# Substitutions in a nanobody modelled against a bacterial NAD-binding domain

The target was a glyceraldehyde 3-phosphate dehydrogenase NAD-binding domain-containing protein from Gammaproteobacteria, possibly a single domain of it: MAYRIAINGYGRIGQCVLRALVERAEPRLEVVAINELSGLDTIAYLTRYDTTHGGFPARVEVNGDHLVVDDRAIRVLSEPDPSRLPWRELGIDLVLECSGS

The starting binder was a nanobody of 122 residues: QVQLQESGGGSVQAGGSLTLSCAASGYTSSILSMGWFRQAPGKENEGVAAIILIIDLTTYADSVKGRFTISRDNAKDTVYLRMNSLKPEDTAIYYCASSSKASPYERFFDYWGQGTQVTVSS

Co-folded model of the target and the binder:
Amino acid sequence: MAYRIAINGYGRIGQCVLRALVERAEPRLEVVAINELSGLDTIAYLTRYDTTHGGFPARVEVNGDHLVVDDRAIRVLSEPDPSRLPWRELGIDLVLECSGS
Amino acid sequence: QVQLQESGGGSVQAGGSLTLSCAASGYTSSILSMGWFRQAPGKENEGVAAIILIIDLTTYADSVKGRFTISRDNAKDTVYLRMNSLKPEDTAIYYCASSSKASPYERFFDYWGQGTQVTVSS
Repeated sequence: MAYRIAINGYGRIGQCVLRALVERAEPRLEVVAINELSGLDTIAYLTRYDTTHGGFPARVEVNGDHLVVDDRAIRVLSEPDPSRLPWRELGIDLVLECSGS
Repeated sequence: QVQLQESGGGSVQAGGSLTLSCAASGYTSSILSMGWFRQAPGKENEGVAAIILIIDLTTYADSVKGRFTISRDNAKDTVYLRMNSLKPEDTAIYYCASSSKASPYERFFDYWGQGTQVTVSS
């Protein structure tokens, strides 16, 4: 059973964290959610075209309200109030705090 | 509640290596992340490397990726920064820090060491 990870915030730091998790390719860790106010299409663009790192090391697609990285779906939320985030309902084991504000 | 002590700083010629150590003490069960930050004269503080302990996730600044490695002791409470291929631009005071959040982001780091000087001469 995978350890379920959420990323809160998807600026420069959040992007670095996702890249590091994907590069590690650890099957026992799974990114299942990202919370970011700027929206899914912006997140997908930023993930694909991180020129600082020479492109993202995986295929990135959008499907519904999910960012799909290779064949793993990541639910994208845009909740400004951290107390309203549904981490328990999503079965999150660890939240990575990456928000600038 | 948490005390951090760095060691291993010093002077080295460009191309050389150093390993920094950071020992945590006090209420160490609260620590979810540890990291290394640096400040060069006249520059803003810069995150260098961090580790999120429970999942062993490491992150690096672009300027040090491939040259620096953060690691931890399996006996816990100590992290290391192995710095290879050092450049004069790496000259800075290096600070160890810890966080009660799982984050590499400086703003979440609560406790800081006193810093150790690293000087890289050409």

The target site comprised a helical face from R12 to R24, strand residues including Y3, L29 and L94 to E97, and a loop from C98 to S101. The binder approached it mainly through CDR2 and CDR3. Numbering is sequential along each chain and follows no antibody scheme.

All structures were computed, and every binding outcome is a prediction from the modelled interface, not a measurement. Each variant was built on and compared with the baseline, the best design up to that point.

## 1. T59S

Binder T59, in CDR2, packed against target C16. The modelled interface after T59S was plausibly less stable, and the baseline stood. Serine made no steady contact, and binder L57 also lost target L21. Threonine's extra methyl group may have helped seat this stretch against the helix.

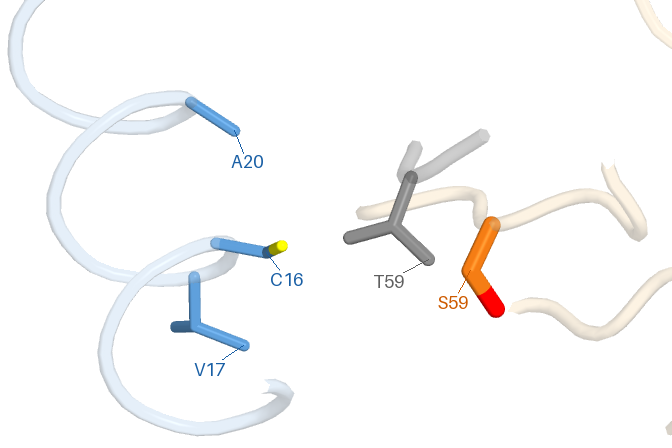
T59S beside target C16, V17 and A20, with the old side chain gray, the new one orange and target residues blue. These views use one predicted model apiece and draw its polar contacts as dashes; a bond that most other predictions lack is treated as absent in the text.

## 2. I54L/D56G

In CDR2, I54 lay against target L94, and D56 formed a backbone hydrogen bond with target R24. Carrying I54L/D56G, the nanobody was predicted to be a weaker binder, and the pair was dropped. Leucine kept target L94 and added Y3, whereas glycine held no steady contact. Glycine's flexibility may have loosened the loop, although neither substitution was tested alone.

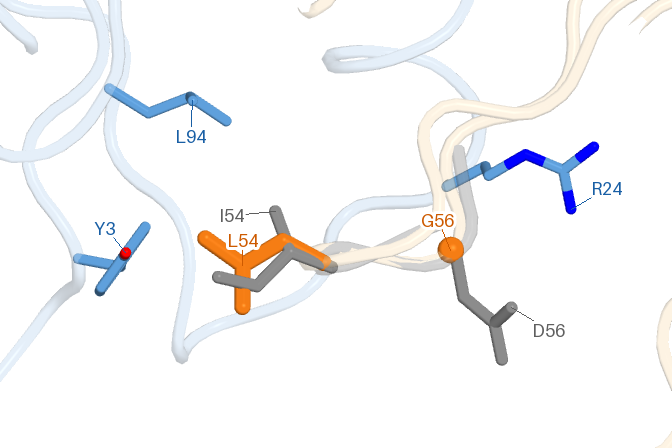
I54L/D56G with target Y3, R24 and L94.

## 3. D56E/K101R

This variant altered D56, the partner of target R24, and CDR3 residue K101, which had no steady contact. Binding was expected to be weaker than the baseline's, so neither change was kept. Arginine reached target E97, but glutamate only grazed R24 and lacked the hydrogen bond. Preserving the negative charge at binder position 56 was apparently not enough to preserve its geometry.

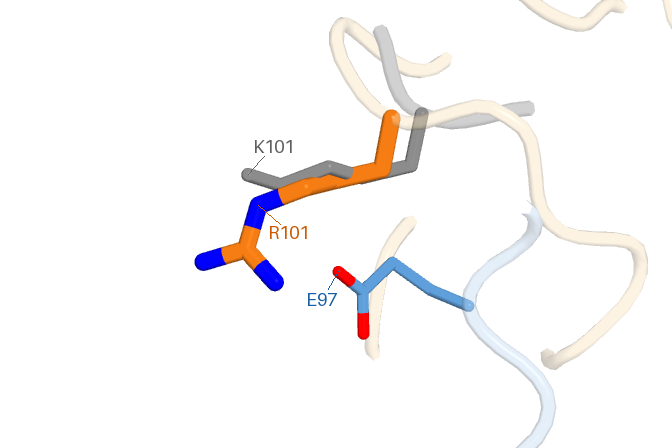
K101R next to target E97.

## 4. S30G/R107D

S30, in CDR1, had no steady contact. R107, in CDR3, hydrogen-bonded to the backbone of target S99 and G100 and packed against G100 and S101. In the presence of S30G/R107D, predicted binding appeared essentially unaffected, and the baseline was retained. Glycine made no steady contact either, and aspartate merely brushed target G100 and S101. Arginine's bonds may have been worth little, as is common where water competes, unless S30G offset their loss.

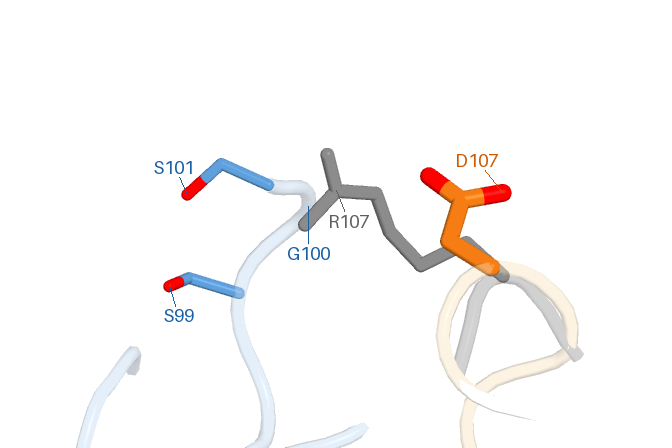
R107D beside target S99, G100 and S101.

## 5. Y105E

Y105, in CDR3, rested against target I13, C98, S99 and G100. After Y105E the modelled interface was plausibly more stable, and this variant became the baseline. Glutamate still packed against target I13, C98 and S99, showing that an aromatic ring was not needed to reach them. A slimmer, polar side chain may have suited the junction of helix and loop, but the contacts alone did not explain the gain.

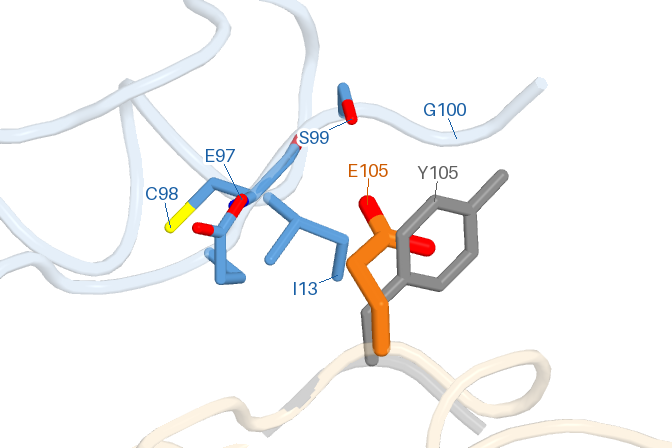
Y105E among target I13, E97, C98, S99 and G100.

## 6. E105W/R107S

The newly introduced E105 touched target I13, C98 and S99, while R107 hydrogen-bonded to S99 and lay against G100 and S101. With E105W/R107S, the nanobody was probably a weaker binder by prediction, and the baseline stayed. Tryptophan regained target G100, serine scarcely reached it, and binder T59 shifted from target V17 to C16. Since R107 had earlier been replaced without evident cost, the return to a bulky ring was the likelier cause, though not an isolated one.

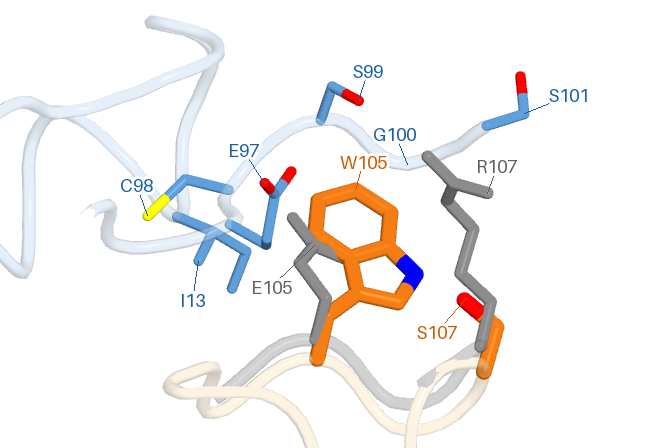
E105W/R107S with target I13 and E97 to S101.

## 7. D56E/A102K

D56 bonded to target R24. A102, in CDR3, packed against target L94 and shared a backbone-to-backbone hydrogen bond with E97. For D56E/A102K, expected binding was far weaker, and the variant was discarded. No reliable pose emerged, so new contacts could not be assigned. A long, charged lysine may have fitted poorly where the binder's main chain met a hydrophobic strand, with D56E possibly contributing.

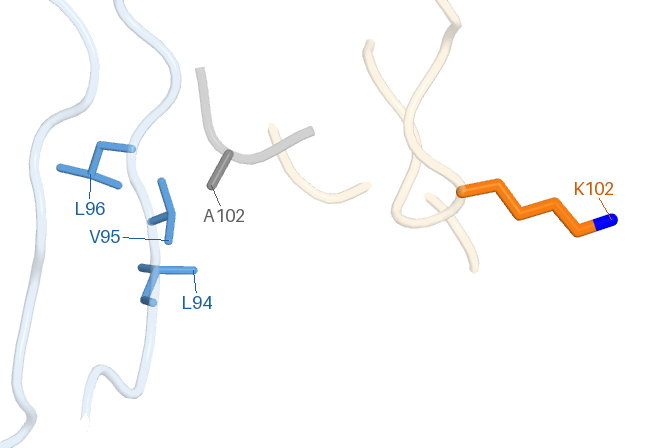
A102K, laid onto the baseline pose, near target L94, V95 and L96.

## 8. F108D

F108, in CDR3, packed against target E97. With F108D, predicted binding appeared greatly diminished, and phenylalanine was retained. The complex could not be modelled with confidence. Aspartate would both remove the ring's packing surface and bring a negative charge near the target's glutamate, and either could account for the result.

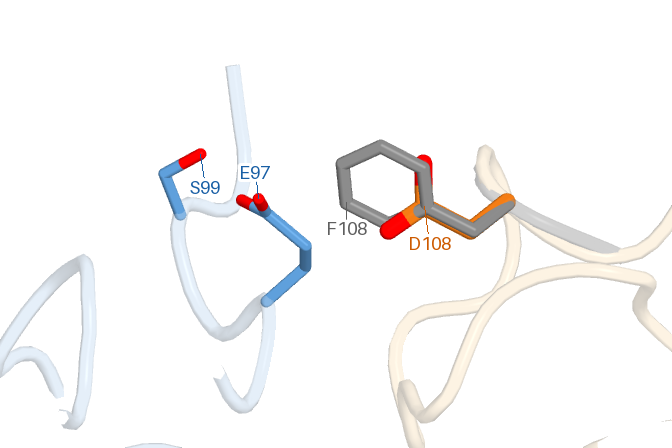
F108D, laid onto the baseline pose, near target E97 and S99.

## 9. A102L/F108L

Leucine replaced both A102, which met target L94 and the E97 backbone, and F108, which lay against E97. The predicted interface was plausibly far less stable, and the baseline was unchanged. The model found no dependable binding arrangement. Hydrophobic character alone thus seemed insufficient: leucine may have been too large at one position, a poor substitute for a flat ring at the other, or both.

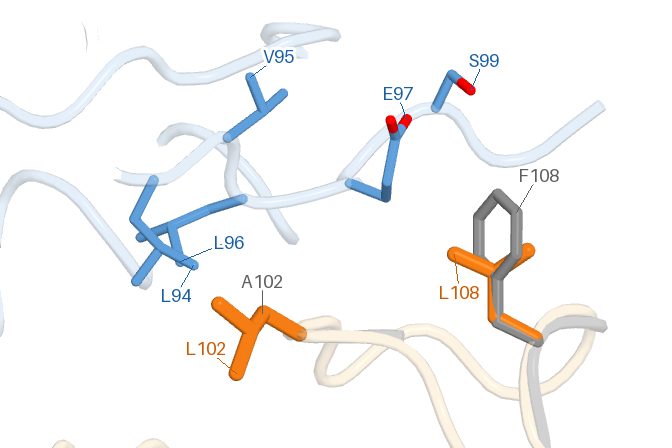
A102L/F108L, laid onto the baseline pose, with target L94 to E97 and S99.

## 10. I55Y

I55, in CDR2, nestled among target Y3, L29, L94 and L96 and made a backbone hydrogen bond with R24. Carrying I55Y, the nanobody was predicted to be a much weaker binder, and the substitution was rejected. Its placement on the target was uncertain. The hydrophobic cluster probably accommodated a compact, branched side chain better than a long, rigid ring with a hydroxyl group.

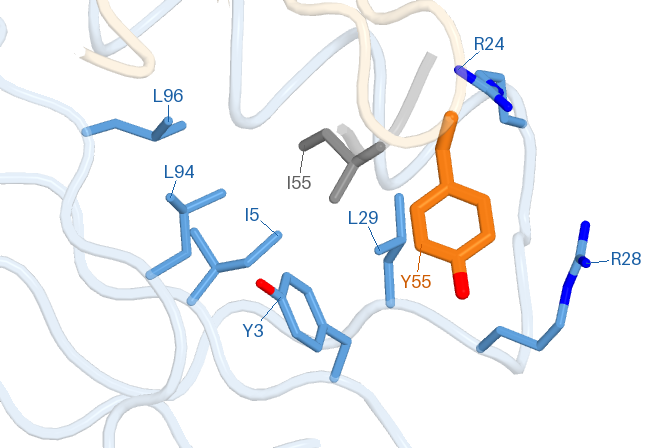
I55Y with target Y3, I5, R24, R28, L29, L94 and L96.

## 11. I54V

The neighbouring I54 touched only target L94. For I54V, expected binding was on par with the baseline's, and isoleucine stayed in place. Valine preserved the same contact, suggesting that isoleucine's additional carbon contributed little at the edge of the cluster.

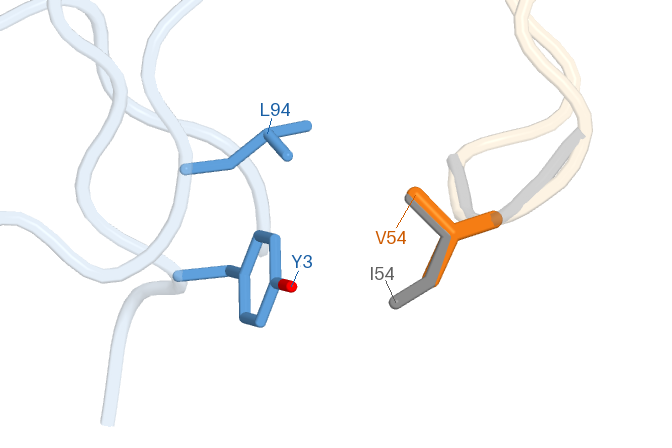
I54V beside target Y3 and L94.

## 12. A102M/E105K

A102 lay against target L94 and bonded to the E97 backbone, and E105 packed against target I13, C98 and S99. In the presence of A102M/E105K, modelled binding appeared sharply diminished, and neither change was carried forward. Both new residues kept those contacts, but binder I54 lost target L94, and binder I55 lost L94 and L96. Methionine may have crowded CDR2 off the strand, although the charge reversal at position 105 could also have mattered.

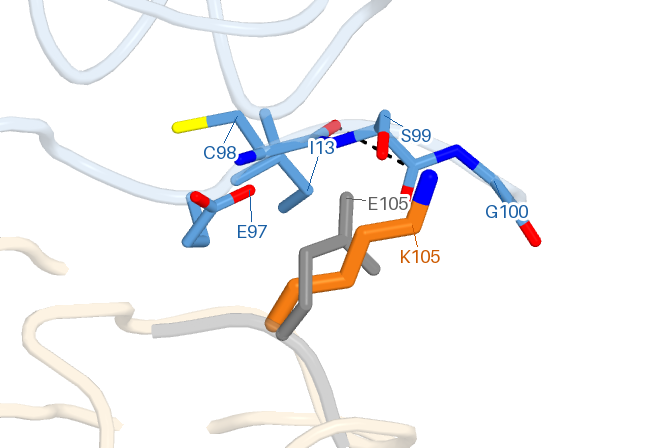
E105K among target I13, E97, C98, S99 and G100.

## 13. L57E/F108M

L57, in CDR2, packed against target A20 and L21, and F108 against target E97. After L57E/F108M the predicted interface was plausibly much less stable, so the baseline held. No trustworthy pose was obtained. Glutamate would have placed a charge against a nonpolar helical patch, while flexible methionine would have lacked phenylalanine's flat face. Their separate effects remained unknown.

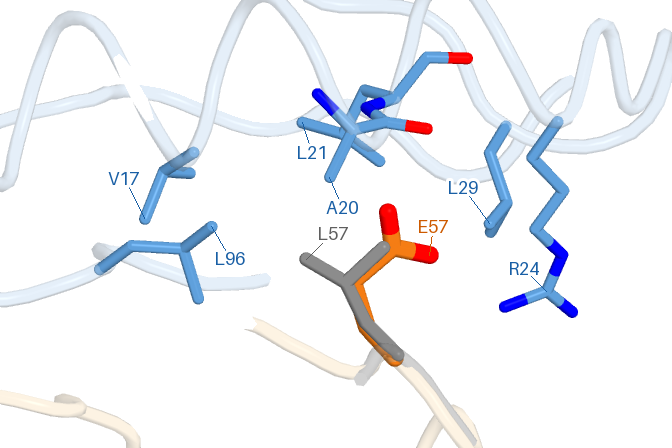
L57E, laid onto the baseline pose, with target V17, A20, L21, R24, L29 and L96.

## 14. I54G/I55W

This variant changed I54, beside target L94, and I55, within the target's Y3, L29, L94 and L96 cluster. With I54G/I55W, the nanobody was predicted to bind far more weakly, and the pair was abandoned. The model could not place it confidently. As with tyrosine, a large ring at position 55 probably fitted badly, and the adjacent glycine may have further loosened the loop.

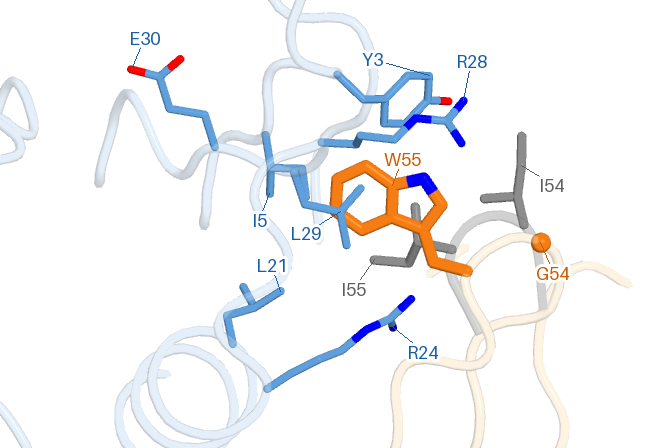
I54G/I55W, laid onto the baseline pose, with target Y3, I5, L21, R24, R28, L29 and E30.

## 15. L32E/I54T

L32, in CDR1, had no steady target contact, while I54 packed against target L94. For L32E/I54T, binding was expected to be stronger, and the variant became the baseline, with Y105E retained. Glutamate made no steady contact, threonine only skimmed target Y3 and L94, and binder I55 lost target L96. These contacts did not explain the improvement. Polar residues may have suited partly exposed positions, but neither substitution could be credited individually.

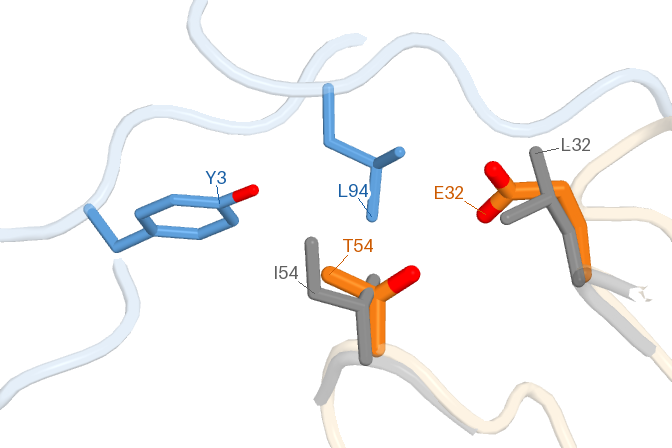
L32E/I54T, shown with target Y3 and L94.

## 16. P104I

P104, in CDR3, sat against target I13 and V17. In the presence of P104I, predicted binding appeared strongly diminished, and proline was kept. Isoleucine touched only target I13, and the salt bridge between binder framework residue D62 and target R12 disappeared. Proline's ring probably both fitted the helix surface and constrained CDR3 in a way that isoleucine could not.

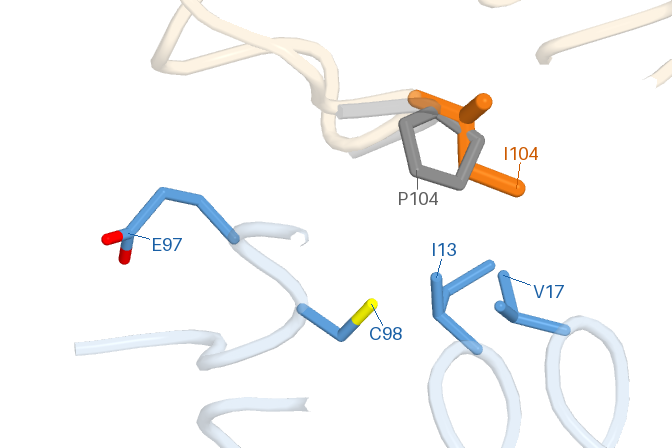
P104I with target I13, V17, E97 and C98.

## 17. L57F/S103G

L57 lay against target A20 and L21, while S103, in CDR3, packed against target E97 and hydrogen-bonded to its backbone. The modelled interface after L57F/S103G was plausibly far less stable, and the baseline remained. Phenylalanine contacted target C16, V17 and A20 but not L21, and glycine hardly touched E97. Binder I52 lost target L96, which binder I55 picked up while losing Y3 and L94. The larger ring may have displaced CDR2 while glycine removed a CDR3 anchor.

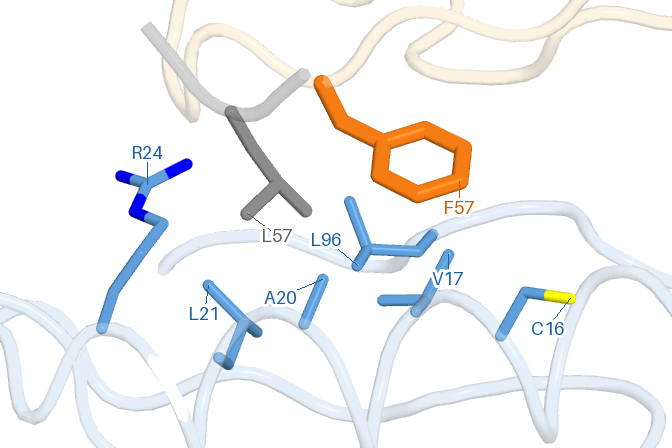
L57F with target C16, V17, A20, L21, R24 and L96.

## The resulting design and the target's preferences

The best design carried L32E/I54T/Y105E. Its interface was modelled with confidence, and its predicted binding was far better than that of the starting nanobody.

Its sequence was: QVQLQESGGGSVQAGGSLTLSCAASGYTSSIESMGWFRQAPGKENEGVAAIILTIDLTTYADSVKGRFTISRDNAKDTVYLRMNSLKPEDTAIYYCASSSKASPEERFFDYWGQGTQVTVSS

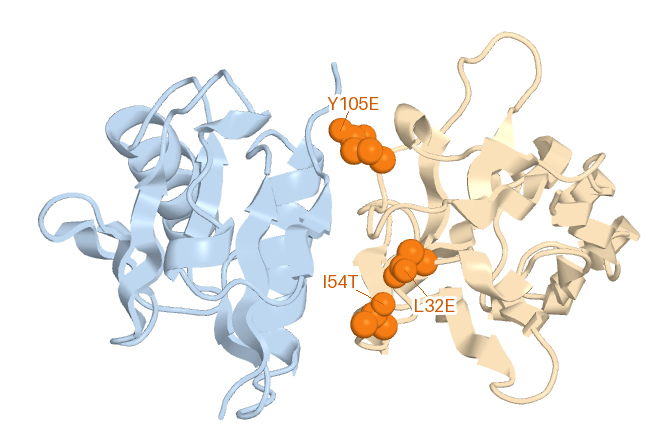
The final complex, with the target pale blue, the binder pale orange and side chains differing from the start as orange spheres.

In CDR2, the predictions favored aliphatic side chains on the target's hydrophobic surface: I55 against Y3, L29 and L94, L57 against A20 and L21, and the unvaried I52 against L96. Threonine was preferred to serine at binder position 59, which finally rested on target V17. Binder D56 bonded to target R24, and every variant replacing it fared worse, although always alongside another change. In the framework, D62 formed salt bridges with target R12 and R19, and K65 with target E23 despite lying near the like-charged R19; neither was varied.

In CDR3, the predictions favored a small alanine at 102 and serine at 103 for bonding to the backbone of target E97, both inferred from paired substitutions. They also favored P104 against target I13 and V17, and F108 against E97. Glutamate was preferred to tyrosine at 105, and in the final model it hydrogen-bonded to the backbone of target G100. Binder positions 54 and 107 seemed more tolerant, and polar residues at 32 and 54 were favored as a pair.

The predictions argued against aromatic bulk at binder position 55 and against replacing P104 with isoleucine or F108 with aspartate. Less directly, they disfavored enlarging A102 or placing a charge or ring at 57. Overall, they favored closely fitting side chains at the centre and polar ones at the margins, while added contacts alone were a poor guide to improvement.